The target is a nucleotide pyrophosphohydrolase from Actinomycetes, possibly just one domain of it. The site is a mostly helical surface where aromatic and aliphatic side chains lie beside a group of acidic ones.

Target sequence: MQCVMQFHRAFGLPGAARPCVAQVPPQLFELRIALLVEEVQEFADAARSGDIVALADALADIAYVTYGAALTYGIDLDAVLREIHRSNMSKLGPDGRPVMRSDGKVLKPITYRRPDVKAVLAVQLPLPFEDTL

The starting design is a 92-residue minibinder: SLQMAVRLAKLALKFLRYYLRQRKAAGNKMTKRLKYLKKGAASLAKKAFREMKKYDPEYAKYSDDKIASMLDSDEGIEKLEKELKKFLDKYQ

This is the structural model for those sequences.
């Protein structure tokens, strides 16, 4: 998050300090869509070619533009990712393994909690950069 | 910094590739979506070339106005892509 924020701040790339969607104009969200689509295509090309350096570069670029999109919408994506991770890990039993039914179905233990992204966004502190939307 | 200029040039190149692909798919129709993409392409390309010329005077010939006019044709967009790729090949 911080490296991408430094880059956006240095080059005046637009973004919000708090979660928003209505304030993001079409020319900006179309740019963010285009960058993500292009990076996924670069990853697909690298994977099919078997070039490990190109693959690593494409994955890093996907992460970079994903955080760029999050900054555009004023989303603390690190906080959202922590909540997603907490939820995913809540699917495991106390031994750290999936709980399976005899027919092979993956069961959700009583400790499972769905991700609550709405709550994460509602309590988010302002991002430490200028709101330019 | 040169590293940030390289990152900005990478973003501009990737967006111009996407924009060119969308122009070709639209068959020369300037849709509302293509107008939005063109605005994004202009903003990002101008920022990239402004930074690139700080580190390589060869790129000083690309003014904001010249970049904007080059975005009006597939040939101009392809030239901008070539120039961005040349910068990346040299400094990345």
């Amino acid at each position: 998050m911080q490296c991408v924020m430094q880059f956006h701040r240095a080059f005046g790339l637009p973004g919000a300090a708090r979660p928003c969607v209505a304030q993001v104009p079409p020319q900006l969200f179309e740019l963010r869509i285009a960058l993500l689509v292009e990076e996924v295509q670069e990853f697909a090309d690298a994977a099919r070619s078997g070039d490990i350096v190109a693959l690593a570069d494409a994955l890093a670029d996907i992460a970079y533009v994903t955080y760029g999109a999050a900054l555009t919408y004023g989303i603390d994506l690190d906080a959202v990712l922590r909540e997603i991770h907490r939820s995913n890990m809540s699917k495991l039993g106390p031994d750290g393994r999936p709980v399976m039914r005899s027919d092979g179905k993956v069961l959700k233990p009583i400790t499972y909690r769905r991700p609550d992204v709405k709550a994460v966004l509602a309590v988010q502190l302002p991002l430490p950069f200028e709101d330019t939307l | 910094s040169l590293q940030m200029a390289v990152r900005l040039a990478k973003l501009a190149l990737k967006f111009l590739r996407y924009y060119l692909r969308q122009r070709k798919a639209a068959g020369n129709k300037m849709t509302k979506r293509l107008k939005y993409l063109k605005k994004g392409a202009a903003s990002l390309a101008k920022k990239a070339f402004r930074e690139m010329k700080k580190y390589d005077p060869e790129y000083a010939k690309y003014s904001d106005d010249k970049i904007a006019s080059m975005l009006d044709s597939d040939e101009g967009i392809e030239k901008l892509e070539k120039e961005l790729k040349k910068f990346l090949d040299k400094y990345q």

All structures and binding effects described here come from computational prediction, and none from measurement in a lab. The binder meets the target with its first two helices. Each variant is compared with the parent sequence, meaning the best design up to that point.

Y36N, in the binder's second helix, is predicted to be tolerated, with no real gain. Tyr36 rests against target Pro26 and Gln27, and the smaller asparagine reaches both too, so the ring seems dispensable. The parent sequence keeps tyrosine.

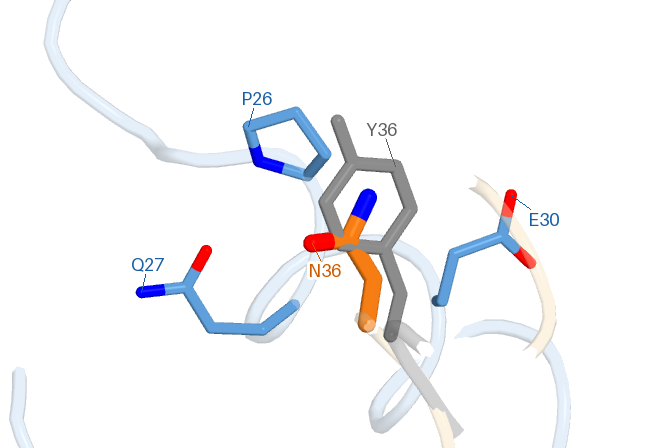
Y36N beside target Pro26, Gln27 and Glu30, with the old side chain in gray, the new one in orange and target residues in blue. Each close-up shows one of several predicted models, with close polar atoms joined by dashes; only those that persist from model to model count as bonds in the text.

With L88I, the modelled interaction stays about the same. Neither side chain makes lasting contact with the target from this spot in the fourth helix. Elsewhere, binder Lys10 loses its salt bridge to target Asp61 at no evident cost. The replacement is not kept.

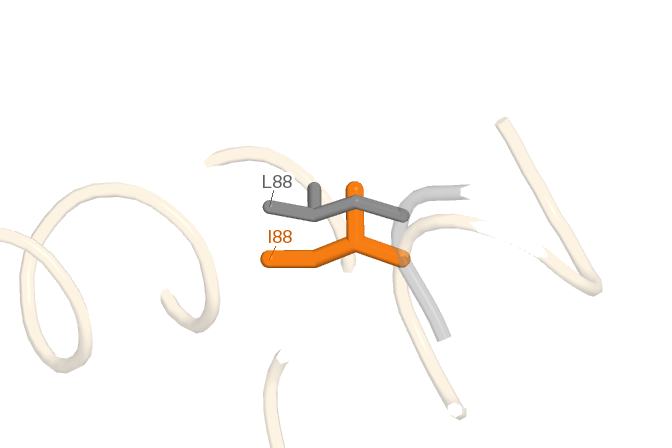
L88I, with no target residue near enough to draw.

F15K is computed to be unfavorable and is dropped. Phe15, on the first helix, covers a hydrophobic patch made of target Leu31, Ala34 and Leu35. The lysine variant cannot be placed reliably, so its contacts are unknown, but a charged group would plausibly be costly to bury there.

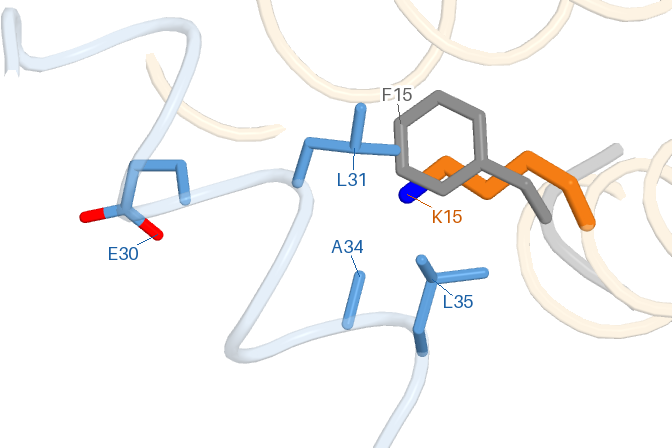
F15K with target Glu30, Leu31, Ala34 and Leu35.

R21H is computed to be neutral. Arg21, further along the first helix, forms a salt bridge with target Glu38, whereas histidine finds no consistent partner. That ion pair appears to contribute little by itself. The parent sequence is unchanged.

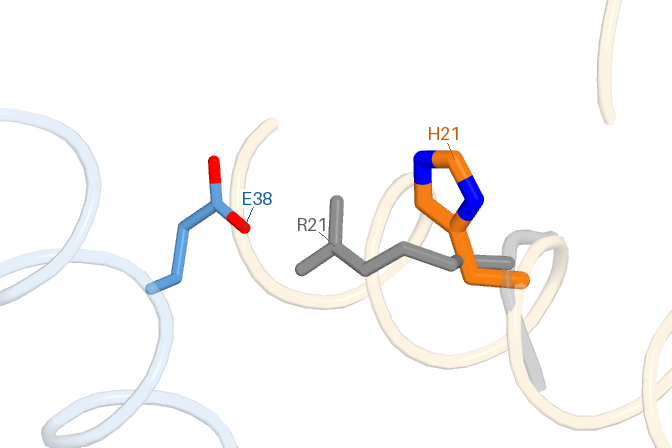
R21H and target Glu38.

The double replacement R7L/R33V is predicted to be tolerated, without displacing the parent sequence. Arg7, in the first helix, lies against target Phe7 and Tyr64 and pairs with Asp61, while leucine retains only Phe7. In the second helix, Arg33 forms a salt bridge with target Glu30, which valine merely grazes. Neither arginine looks essential, despite the contacts they make.

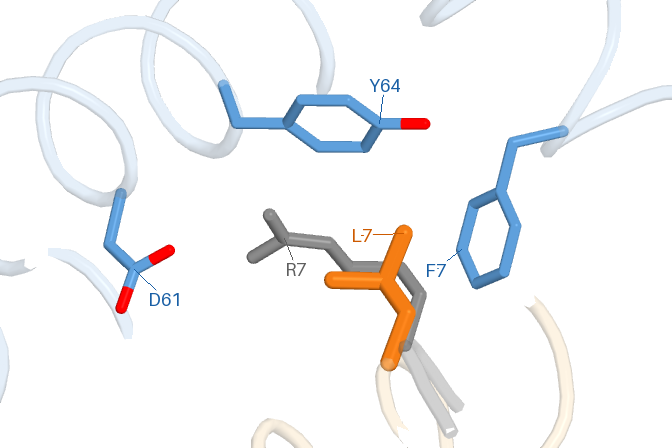
R7L with target Phe7, Asp61 and Tyr64.

M4Y is predicted to destabilize the complex, so methionine stays. Near the start of the first helix, Met4 nestles among target Gln6, Phe7 and Phe11. With tyrosine, no dependable binding arrangement emerges. A flexible methionine may adapt to this surface in a way that a rigid ring cannot.

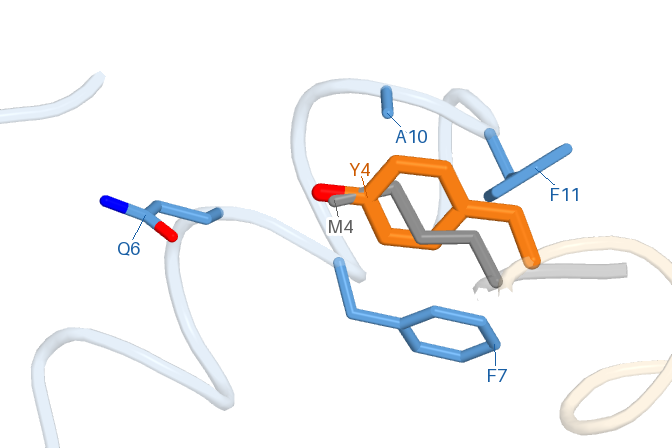
M4Y among target Gln6, Phe7, Ala10 and Phe11.

R7K leaves the modelled interaction essentially as it was. Lysine reproduces what arginine does, touching target Phe7 and Tyr64 and forming the salt bridge to Asp61, as suits another long, positively charged side chain. Arginine remains in the parent sequence.

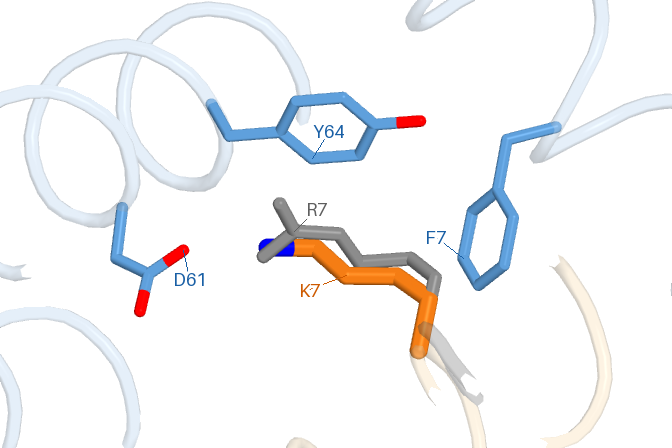
R7K with target Phe7, Asp61 and Tyr64.

The L8F variant is expected to be a weaker binder and is set aside. Leu8 sits a helical turn from binder Met4, against target Phe7 and Phe11. The phenylalanine variant has no trustworthy placement. Since both residues are hydrophobic, the likely problem is size or shape.

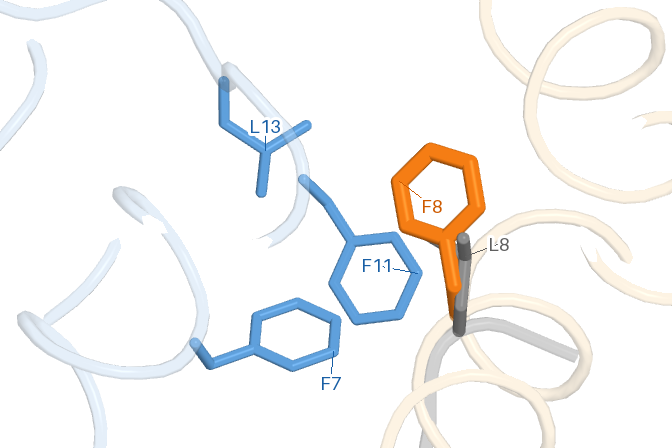
L8F beside target Phe7, Phe11 and Leu13.

K10L is predicted to be damaging. From the first helix, Lys10 forms salt bridges with target Asp57 and Asp61. How the leucine variant would sit is uncertain, but a nonpolar side chain cannot compensate those carboxylates, which may account for the result. Lysine is retained.

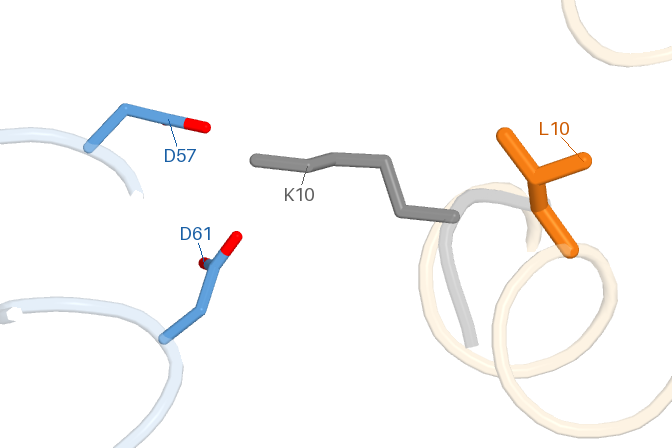
K10L laid onto the earlier design's pose, with target Asp57 and Asp61.

A5T is computed to be favorable. Alanine and threonine alike only brush target Phe11 from this first-helix position, although binder Lys39 now reaches target Gln27 from the second helix. The local contacts do not explain the gain. This variant becomes the parent sequence.

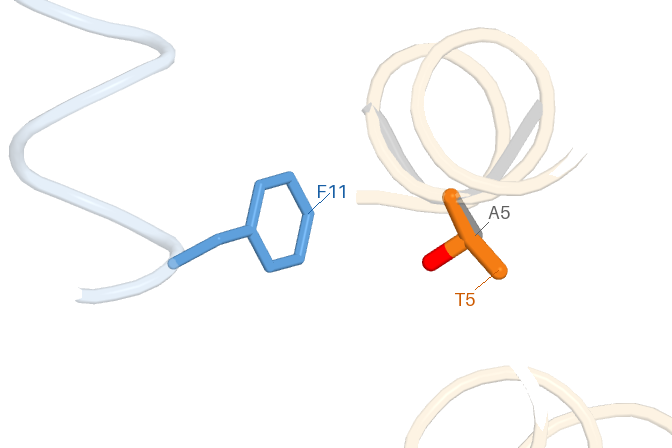
A5T next to target Phe11.

A26S makes no appreciable difference to predicted binding and is not carried forward. Position 26 lies late in the first helix, where neither alanine nor serine engages the target in a sustained way.

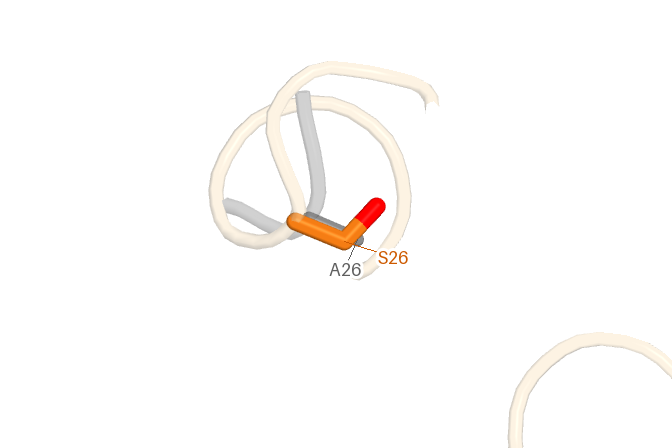
A26S, with no target residue within drawing distance.

With M4Y/L37E, the modelled interaction gets much weaker, and the pair is rejected. In the parent sequence, Met4 meets target Phe7 and Phe11, and Leu37, in the second helix, leans on target Glu30. The variant's position on the target is unresolved. M4Y was already computed to be unfavorable alone, and a glutamate facing Glu30 could add repulsion, though L37E is not tested separately.

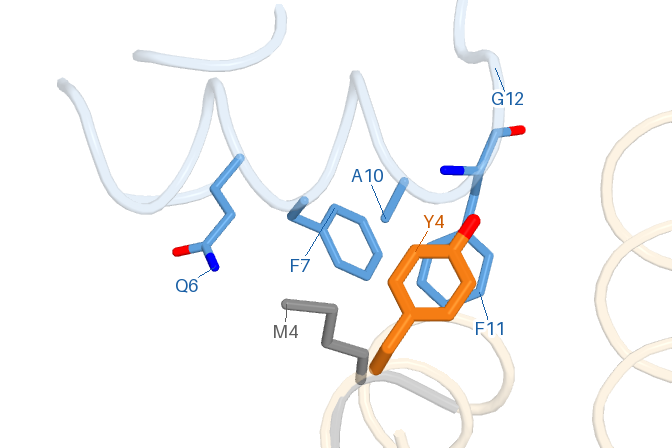
M4Y laid onto the earlier design's pose, with target Gln6, Phe7, Ala10, Phe11 and Gly12.

F15Y/R33Y is predicted to be tolerated but no better. Binder Tyr15 covers target Leu31, Ala34 and Leu35 as phenylalanine does, and binder Tyr33 stays against target Glu30 without the salt bridge. Meanwhile, binder Lys47 gains a hydrogen bond to the backbone of target Gly12, and binder Leu37 loses touch with Glu30. These shifts may offset each other, and the parent sequence stands.

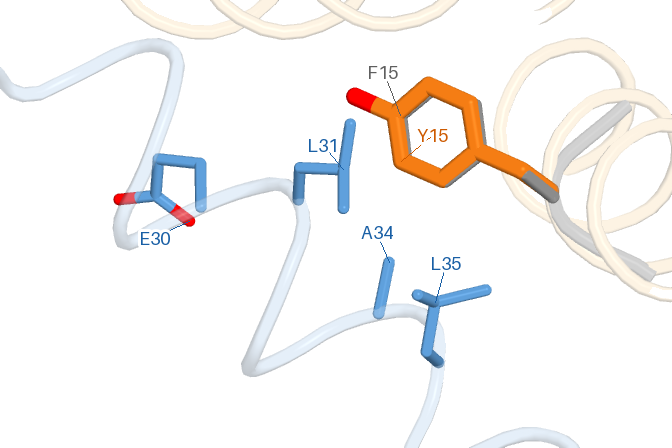
F15Y with target Glu30, Leu31, Ala34 and Leu35.

M4Y/R33Y is predicted to be severely damaging and is discarded. It removes both the methionine that meets target Phe7 and Phe11 and the charge that pairs with target Glu30, and the resulting complex is too uncertain to read contacts from. Earlier variants make M4Y the main suspect, but the two replacements may compound each other.

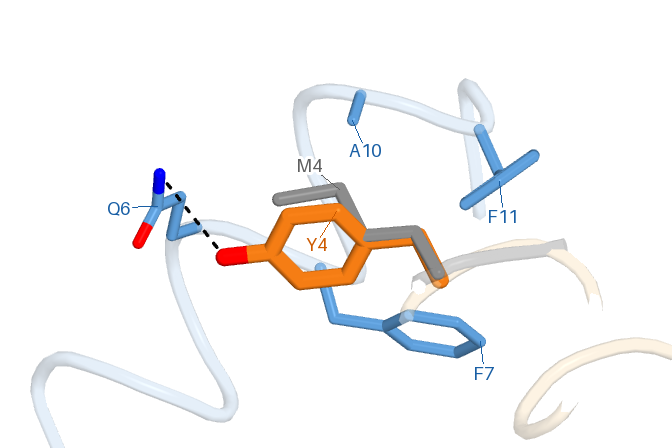
M4Y beside target Gln6, Phe7, Ala10 and Phe11.

F15L/E81M is predicted to stabilize the complex. Binder Leu15 keeps target Leu31 but gives up Ala34 and Leu35, while binder Arg17 gains a salt bridge to target Glu38. Position 81, in the fourth helix, has no persistent target contact before or after. A smaller hydrophobic residue might let the first helix settle better, or Met81 might act through the binder's own fold, so the credit cannot be assigned. Both join A5T in the parent sequence.

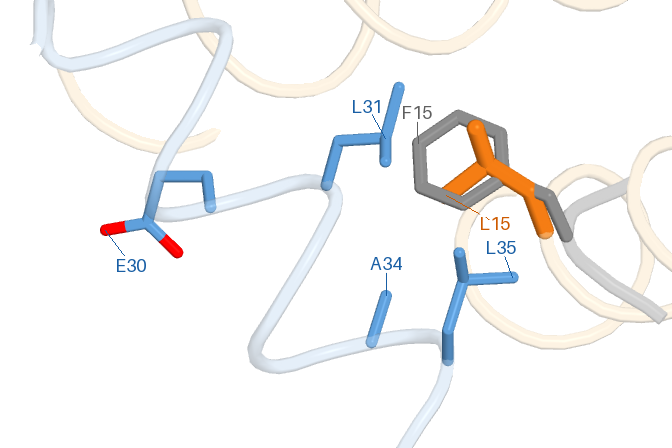
F15L with target Glu30, Leu31, Ala34 and Leu35.

L15M/R33P is computed to be unfavorable, and neither replacement is kept. Binder Met15 reaches target Ala34 as well as Leu31, but Pro33 loses arginine's salt bridge and hardly meets target Glu30. Variants with valine or tyrosine here have lost that bridge without a predicted penalty, so proline's tendency to disrupt helices is a likelier cause. A contribution from methionine cannot be excluded.

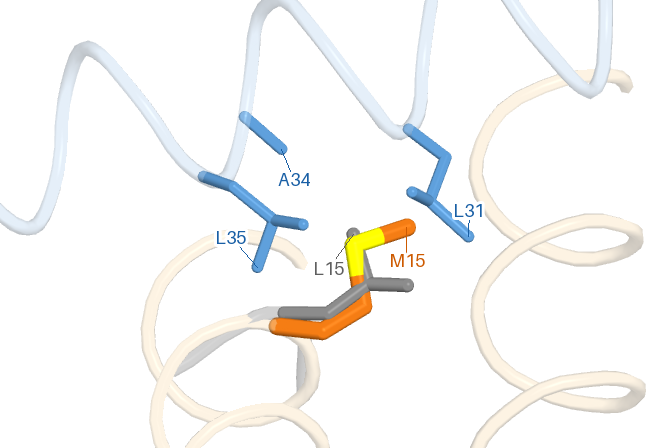
L15M near target Leu31, Ala34 and Leu35.

Y36N, now made on the A5T/F15L/E81M parent sequence, is predicted to be advantageous and is carried forward. Tyrosine contacts target Pro26 and Gln27, whereas asparagine this time contacts only Pro26, which does not explain the improvement. The same replacement was neutral in the starting design, so its value seems to depend on the rest of the binder.

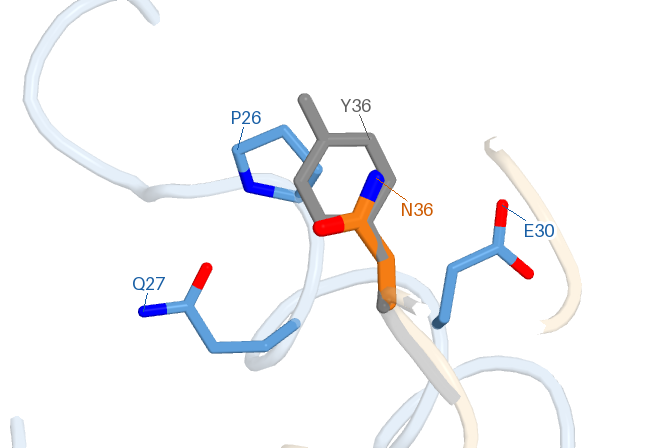
Y36N with target Pro26, Gln27 and Glu30.

The M4V/E51Y variant is expected to be a far weaker binder and is not adopted. Val4 still touches target Phe7 and Phe11, and Tyr51, in the second helix, lies against Phe11 as glutamate does. Binder Lys47 gains contact with Phe11 but loses its hydrogen bond to the backbone of target Gly12, and binder Arg33 loses its salt bridge to target Glu30. Short, branched valine may fill the space poorly, or tyrosine may crowd the area around Phe11. The two effects cannot be separated.

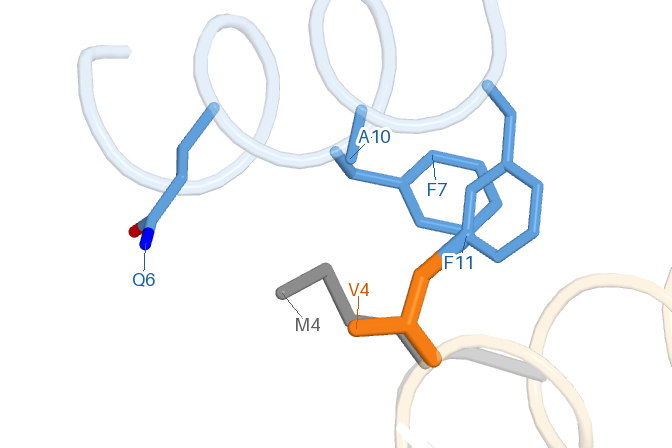
M4V among target Gln6, Phe7, Ala10 and Phe11.

The best design overall is A5T/F15L/Y36N/E81M. It is expected to be a much stronger binder than the starting design, and its interface is predicted with confidence.

Final sequence: SLQMTVRLAKLALKLLRYYLRQRKAAGNKMTKRLKNLKKGAASLAKKAFREMKKYDPEYAKYSDDKIASMLDSDEGIEKLMKELKKFLDKYQ

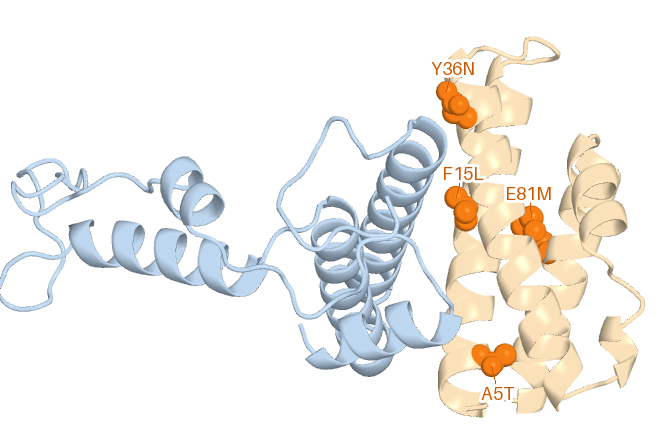
The whole final complex, with the target in pale blue, the binder in pale orange and side chains that differ from the start as orange spheres.

Against this target, the predictions favor a first helix that offers a fitted hydrophobic strip alongside positive charges. Binder Met4, Leu8 and Leu11 together cover target Phe7, Phe11 and Leu35. Position 15 should present a largely nonpolar side chain to target Leu31, with leucine in the best design, and binder Tyr18 continues the strip over target Ala34 and Val37. Binder Lys10 pairs with target Asp57 and Asp61 and is best left positive. Binder Lys14 and Arg17 between them engage target Glu38, Glu39, Glu42 and Asp61, although they, like Leu11 and Tyr18, are never varied.

The second helix adds support, with Asn36 at target Pro26, Lys39 at target Gln27, Arg33 and Leu37 at target Glu30, and Lys47 bonding to the backbone of target Phe11 and Gly12. The binder's arginines at 7, 21 and 33 appear replaceable. The predictions argue against tyrosine at binder position 4, phenylalanine at 8, leucine at 10 and lysine at 15. They also suggest caution with Val4, Pro33, Glu37 and Tyr51 in the binder, each seen only as part of a pair computed to be unfavorable.